Minibinder design against a glucose-subfamily PTS IIA component

The starting design was a helical minibinder of 64 residues, modelled with its second and third helices against the glucose-subfamily IIA component of a Halobacteroidaceae phosphotransferase system (PTS). All structures and outcomes here were computed, and none was tested in the laboratory.

Target sequence, possibly one domain of the protein: MFNLFGNSTKEITLKAPLTGEVVDLSEVPDDVFANKVVGDGLAIKPAKGKLVAPVAGTVKQVFPTKHAVGIETPEGVELLMHIGINTVELNGEGFERLIDEGAKVKPGDELIKFDIDYISENATAVVTPILITNMDDIEDIELANVTDITAGQDEILTVTI

Starting design: EKWLSKEEIEEVLEGLTEDSYEAFVMFFNRVIKKAFKTKNKKERRRLARRLLRRIRKLFEVKQQ

Predicted starting complex, target first:
């Protein structure tokens, strides 16, 4: 039984950063993402074009082409949310930045607005990896048993440190 | 066991999508930045091993 004093285990729960359908990383059409070279987690097929923060933290990077956002939590969990595949090649077209690097965020805070139809027509895929990039610092992750999710509402993943 | 040739390294790096290249560079830069900021030798060693594991995995994926 855990004791409030001397307990070193910490859990951080991520809420859905997108409204859509959770899929396994192996379904991502990029072998570097699918084989967890960048990190471990899950992917989401978005139904709506708005990315929100899944957890409290600091925005460490908004990529120049606005297709990806990196967040670090106070506990040191590092996240990368990468909208679509081959979306760097769009050079920011179809994306709108809503947050600045250095901003502190809470679950549900809006980060990026994007055009699903544009990405589907002009990139490889709209499926979006949601990755923990510092798994070496992580004891475990547990995916929630959910498929259809609503941004800012559903819990999708629990990180144990 | 054996070091990769210059040509093998170049082929793997040139074969990355721009998405994968940027994600990997982001990771590399973050780890390097942490390594230069810390004076803790254990932390530097840990960060170096993290880089090497990630690099090995990248080459394994792209050469398989």
């Amino acid at each position: 039984m855990f004791n409030l004093f001397g307990n070193s285990t910490k859990e951080i729960t991520l809420k859905a950063p997108l409204t859509g359908e959770v899929v396994d990383l192996s379904e991502v059409p990029d072998d570097v993402f699918a084989n967890k070279v960048v990190g471990d987690g899950l992917a989401i097929k978005p139904a709506k074009g708005k990315l929100v923060a899944p957890v409290a933290g600091t925005v460490k990077q908004v990529f120049p082409t606005k297709h990806a956002v990196g967040i670090e939590t106070p506990e040191g969990v590092e996240l990368l949310m990468h909208i679509g595949i081959n979306t760097v090649e769009l050079n920011g077209e179809g994306f709108e930045r809503l947050i600045d690097e250095g901003a502190k965020v809470k679950p549900g805070d809006e980060l990026i607005k994007f055009d699903i139809d544009y990405i589907s027509e002009n990139a490889t895929a709209v499926v979006t990896p949601i990755l923990i990039t510092n798994m070496d610092d992580i004891e475990d992750i547990e995916l929630a048993n959910v498929t259809d999710i609503t941004a800012g509402q559903d819990e999708i993943l629990t990180v144990t440190i | 066991e054996k070091w990769l040739s210059k040509e093998e390294i170049e082929e793997v790096l040139e074969g990355l999508t721009e998405d994968s290249y940027e994600a990997f560079v982001m990771f590399f830069n973050r780890v390097i930045k942490k390594a230069f900021k810390t004076k803790n030798k254990k932390e530097r060693r840990r960060l170096a091993r993290r880089l090497l594991r990630r690099i090995r995995k990248l080459f394994e994926v792209k050469q398989q």

Helix 2 lay across a largely hydrophobic patch formed by target V32, F33, V37, V38, F63, L80 and V88, with binder D19 hydrogen bonded to target H82 and the backbone of target N86 and T87. Helix 3 ran past target V37 and brought basic side chains to target D31, D136 and D137. Each design below was made from the incumbent, the best design up to that point, and compared with it. Residues belong to the binder unless labelled as the target's.

1. E18I, R30H and K57R together were predicted to be strongly deleterious, and the starting design stayed the incumbent. In helix 2, E18 had rested on target V88 and E89, while R30 only grazed target K60 and E78. K57, in helix 3, had lain against target V37 and hydrogen bonded to the backbone of target N35. The new design could not be placed on the target with confidence, so there were no new contacts to read, and no single swap could be blamed.

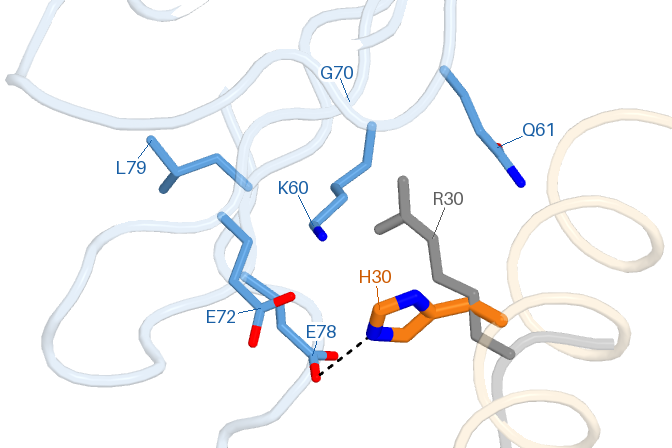
R30H beside target K60, E72 and E78, with the old side chain in gray, the new one in orange and target residues in blue. Here and below, any dashes link polar atoms that lie close in one sampled model; a bond that most other predictions lack is treated as absent in the text.

2. R54L made the design far less likely to bind, by the model, and was dropped. From helix 3, R54 had hydrogen bonded to the backbone of target V37, V38 and T133 while also lying against target V37. The leucine design had no reliable placement. An arginine can donate hydrogen bonds to several backbone carbonyls at once and a leucine side chain can donate none, which suggests that this polar anchor helped fix the whole arrangement.

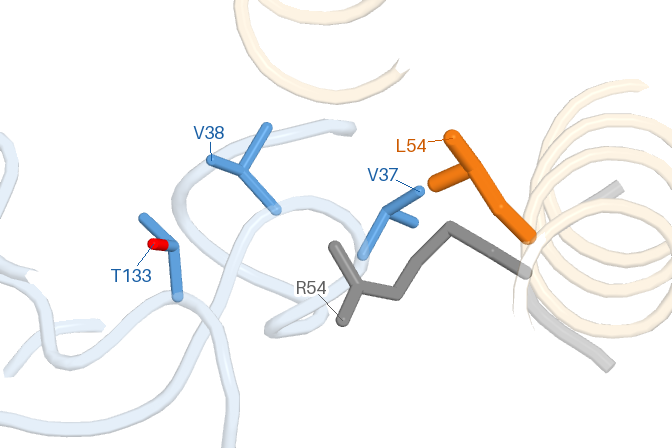
R54L with target V37, V38 and T133.

3. E22Q was predicted to strengthen binding, and this design became the incumbent. In helix 2, glutamine touched target F63 and V88 just as glutamate had, and the only contact change was that E18 let go of target E89. The contacts alone did not explain the gain. Glutamine keeps the shape of glutamate without its charge, so it may cost less to bury against these nonpolar side chains.

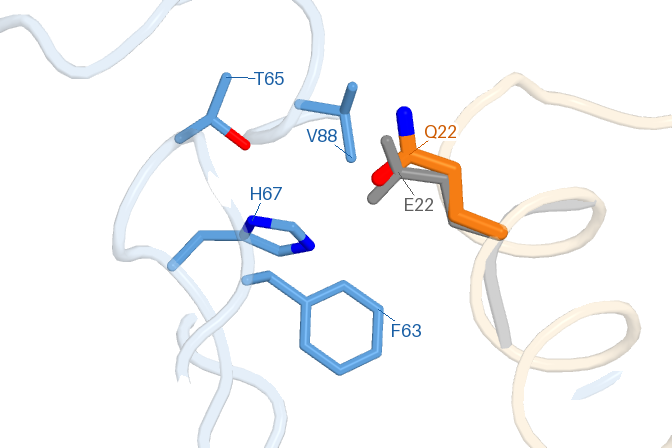
E22Q with target F63, H67 and V88.

4. With Q22Y, the design was predicted to bind much more weakly, so glutamine stayed. Tyrosine kept the contact with target V88 but lost the one with target F63. Further off, F24 parted from target V37 and R50 lost its salt bridge to target D136. The bulky ring probably fitted poorly and shifted the binder, even though an aromatic residue might seem a natural partner for a phenylalanine.

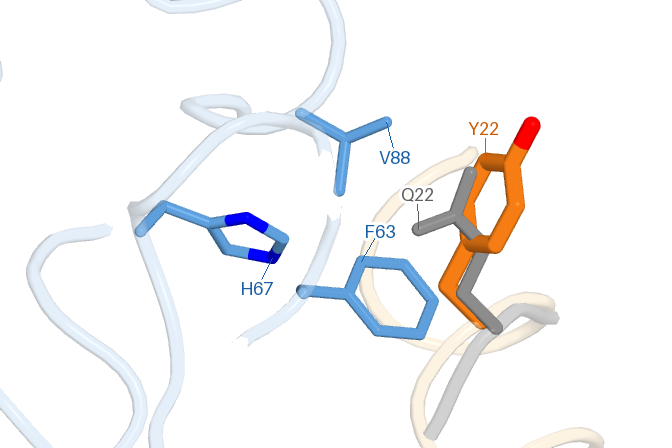
Q22Y with target F63, H67 and V88.

5. The predicted effect of R50V was positive, and the swap joined E22Q in the incumbent. R50, in helix 3, had formed salt bridges with target D136 and D137, whereas valine simply rested against target D136. R54 then gained a salt bridge to that same aspartate. With R46, R53 and R54 all nearby, removing one arginine may have eased the crowding of positive charge and let R54 take over the pairing.

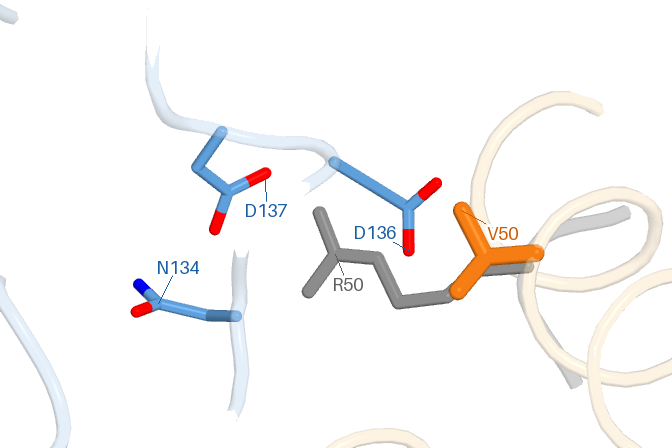
R50V with target N134, D136 and D137.

6. Combining E11A, M26F and F27K had a large negative predicted effect, and the incumbent was unchanged. Position 11, in helix 1, had no lasting contact with the target in either form. In helix 2, F26 kept methionine's contacts with target F63 and L80 and added target Q61 and G70. K27 still touched target T133, as phenylalanine had, but also reached target V38 and hydrogen bonded to the backbone of target V37 and V38. R54 lost its bonds to those same residues. Competition between lysine and arginine was a plausible cause, though this design could not separate the three swaps.

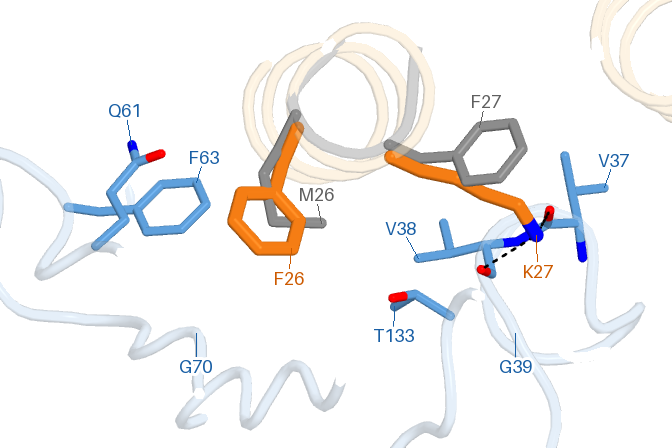
M26F and F27K with target V37, V38, Q61, F63 and T133.

7. R53H was predicted to be neutral and was not carried forward. The helix 3 arginine had formed a salt bridge with target D136, and histidine made no persistent contact in its place. That bridge appeared dispensable, perhaps because R54 already paired with the same aspartate.

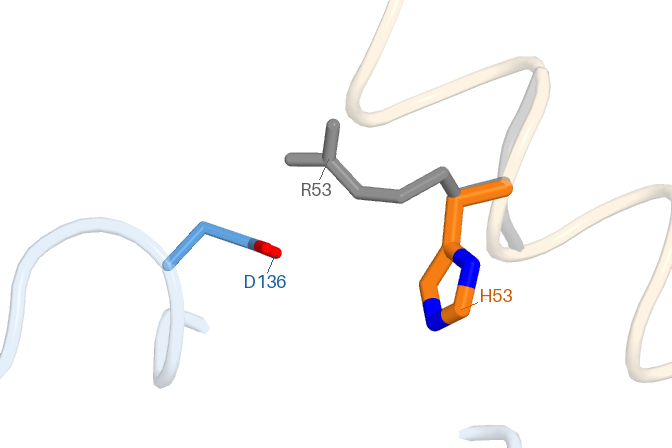
R53H near target D136.

8. D19G was predicted to weaken binding greatly, so the incumbent kept its aspartate. Near the start of helix 2, D19 had hydrogen bonded to target H82 and the backbone of target N86 and T87, and had also touched target V88. Glycine merely brushed this site, and V61 in helix 3 lost contact with target V37. A carboxylate suits a histidine and exposed backbone amides, and this incumbent seemed to depend on those bonds. Glycine may also have loosened the helix.

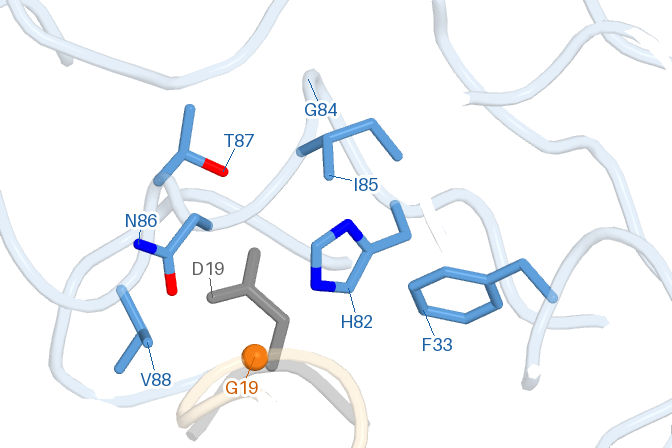
D19G with target H82, N86, T87 and V88.

9. L16V, S20Q and M26F together made the design more likely to bind, by the model, and all three entered the incumbent. L16, in the loop before helix 2, had skimmed target V32, and valine made no regular contact. S20 had hydrogen bonded to target D30 and touched target V32. The longer Q20 kept both and added a hydrogen bond to target D31. F26 extended methionine's contacts with target F63 and L80 to target Q61, G70 and T133. Elsewhere R30 settled against target K60, while T17 lost its bond to target D30, Q22 left target V88 and L58 left target V32. Broader coverage by the ring and the extra hydrogen bond were both plausible contributors, but neither was isolated.

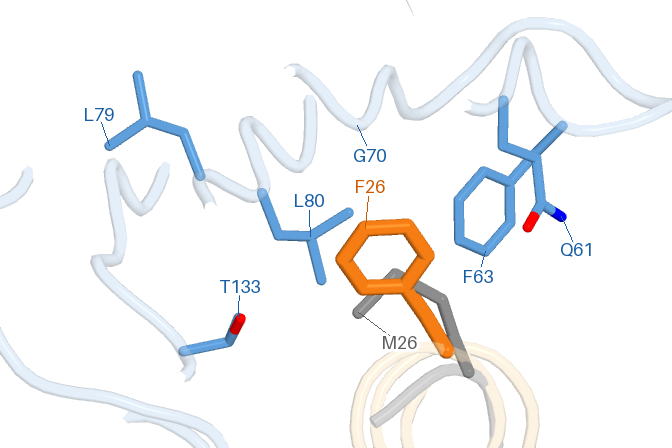
M26F with target Q61, F63, G70, L80 and T133.

10. The F24Y design was predicted to bind more weakly and was set aside. Both rings lay against target V37 from helix 2, so the contacts did not account for the loss. The added hydroxyl found no hydrogen bond on the target and may have been unwelcome in nonpolar surroundings.

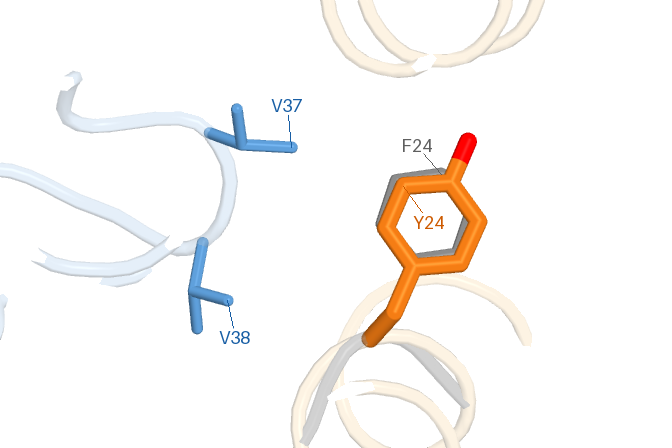
F24Y with target V37 and V38.

11. F36E left predicted binding about the same, and the incumbent stood. Neither side chain at this helix 2 position held a contact with the target. Even a change from aromatic to acidic was tolerated, presumably because it lay outside the interface.

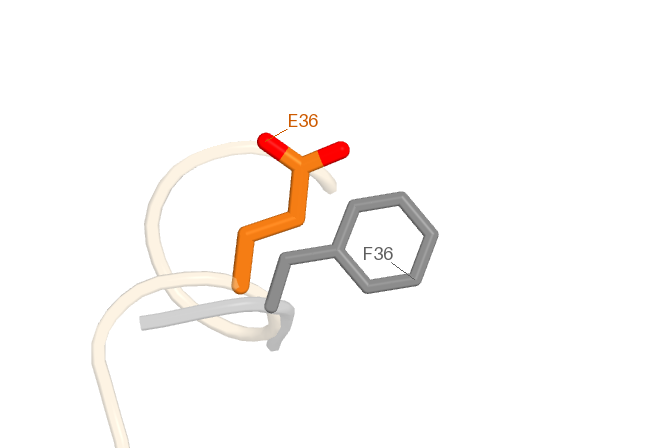
F36E, with no target residue close enough to be drawn.

12. F27K on its own was predicted to be strongly deleterious and was not kept. Like phenylalanine, lysine touched target T133, and it added a hydrogen bond to that residue's backbone. R54, however, lost its bonds to the backbone of target V38 and T133. As in design 6, the lysine seemed to take acceptors from the arginine and put a second positive charge beside it. This swap alone was enough for a large predicted loss.

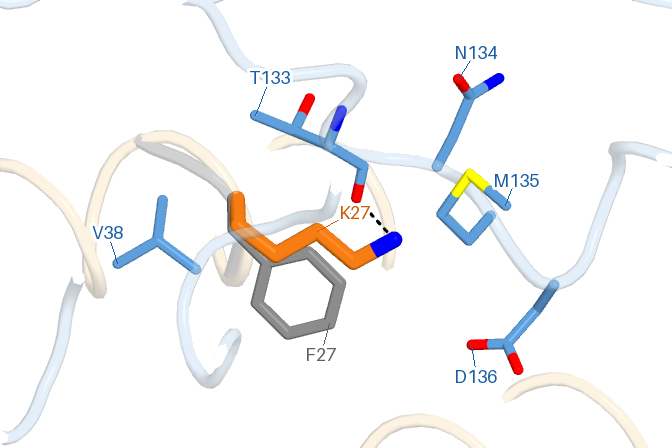
F27K with target V38, T133 and N134.

13. D19G, this time on the incumbent from design 9, was predicted to be neutral and was not adopted. D19 had hydrogen bonded to target H82 and the backbone of target N86, T87 and V88, while glycine made only glancing contact with target H82 and V88. In contrast to design 8, nothing was lost elsewhere. The swaps from design 9 may have held the binder well enough to make the aspartate less necessary, showing how a swap's effect can depend on the rest of the sequence.

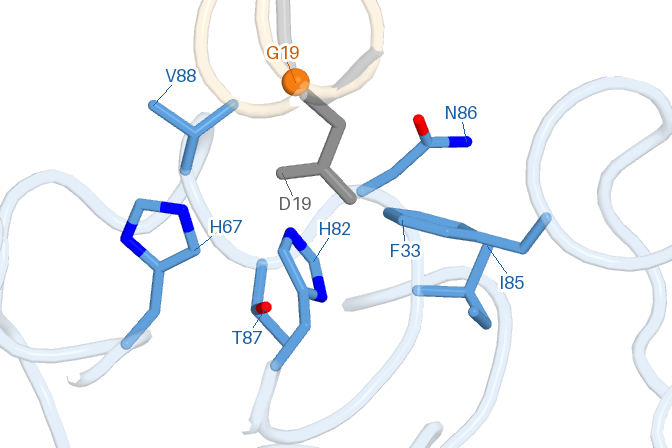
D19G with target H82, N86, T87 and V88.

14. Q20N was predicted to weaken binding sharply, and glutamine remained. The shorter asparagine kept the hydrogen bond to target D30 and the contact with target V32, and newly touched target F33, but it no longer bonded to target D31. K62 also lost its salt bridge to target D31, while L58 regained target V32. Holding the amide closer to the helix may have disturbed the fit around target D31, and asparagine is also a poorer helix former.

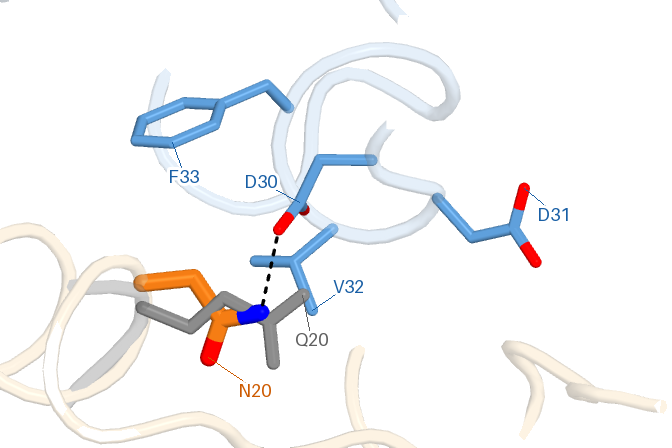
Q20N with target D30, D31, V32 and F33.

15. With F27K, I32N and L52Q combined, the design was far less likely to bind, by the model, and none of the swaps was retained. Position 32 in helix 2 and position 52 in helix 3 had no consistent target contact before or after. K27 kept phenylalanine's contact with target T133 and hydrogen bonded to the backbone of target V37 and V38, where R54 again lost its bonds. Given design 12, the lysine could have accounted for the result, though the two other polar replacements might also have unsettled the binder's fold.

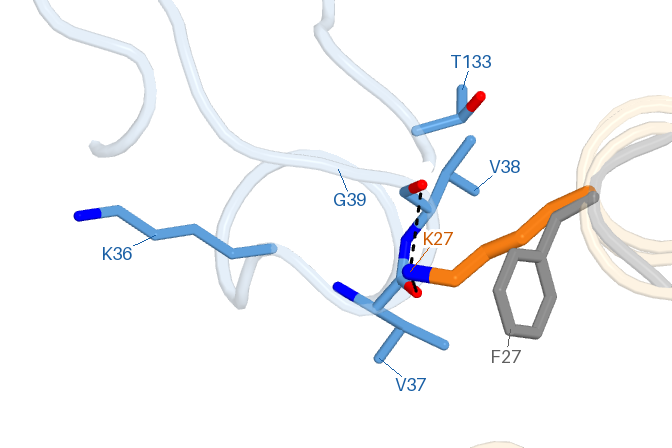
F27K with target V37, V38 and T133.

16. Q20A had little predicted effect, leaving the incumbent in place. Alanine gave up the hydrogen bonds to target D30 and D31 and touched only target V32. T17 recovered its bond to target D30, Q22 returned to target V88 and L58 to target V32, while D19 lost its bond to the backbone of target V88. These recovered contacts may have offset the losses. Since alanine managed without the glutamine's bonds, the predicted penalty in design 14 more likely reflected asparagine's own fit or helix preference than a missing hydrogen bond at this position.

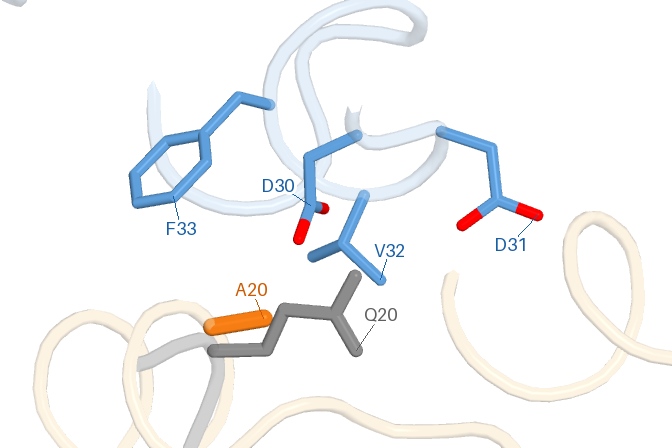
Q20A with target D30, D31 and V32.

The best design overall was design 9, carrying L16V, S20Q, E22Q, M26F and R50V. It was predicted to bind much more tightly than the starting design, and its interface was modelled with confidence.

Final design: EKWLSKEEIEEVLEGVTEDQYQAFVFFFNRVIKKAFKTKNKKERRRLARVLLRRIRKLFEVKQQ

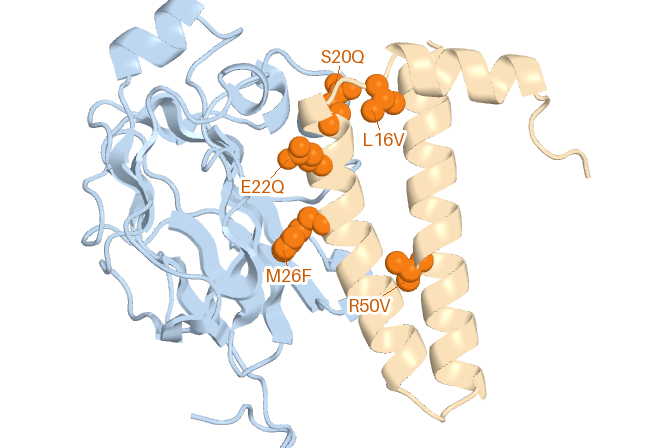
The whole final complex, with the target in pale blue, the binder in pale orange and the side chains that differ from the start as orange spheres.

For this target, the predictions favored a mostly uncharged face on helix 2 over the hydrophobic patch. That meant phenylalanine rather than tyrosine at 24 against target V37, phenylalanine at 27 against target T133, and glutamine rather than glutamate or tyrosine at 22 beside target F63. Phenylalanine at 26 covered target F63 and L80, though its predicted benefit appeared only alongside other swaps. Position 20 accepted glutamine or alanine next to target V32.

Among the polar contacts, the predictions favored keeping arginine at 54 on the backbone of target V37, V38 and T133. Aspartate at 19, facing target H82 and the backbone around target N86, was the safer choice, although it mattered in only one of the two designs from which it was removed. Basic residues bordered the target's acidic patches, but more charge was not always better: valine was preferred to arginine at 50, and the salt bridge from 53 was expendable. The swaps most clearly disfavored in the final background or its forerunners were leucine at 54, lysine at 27, tyrosine at 22 and asparagine at 20.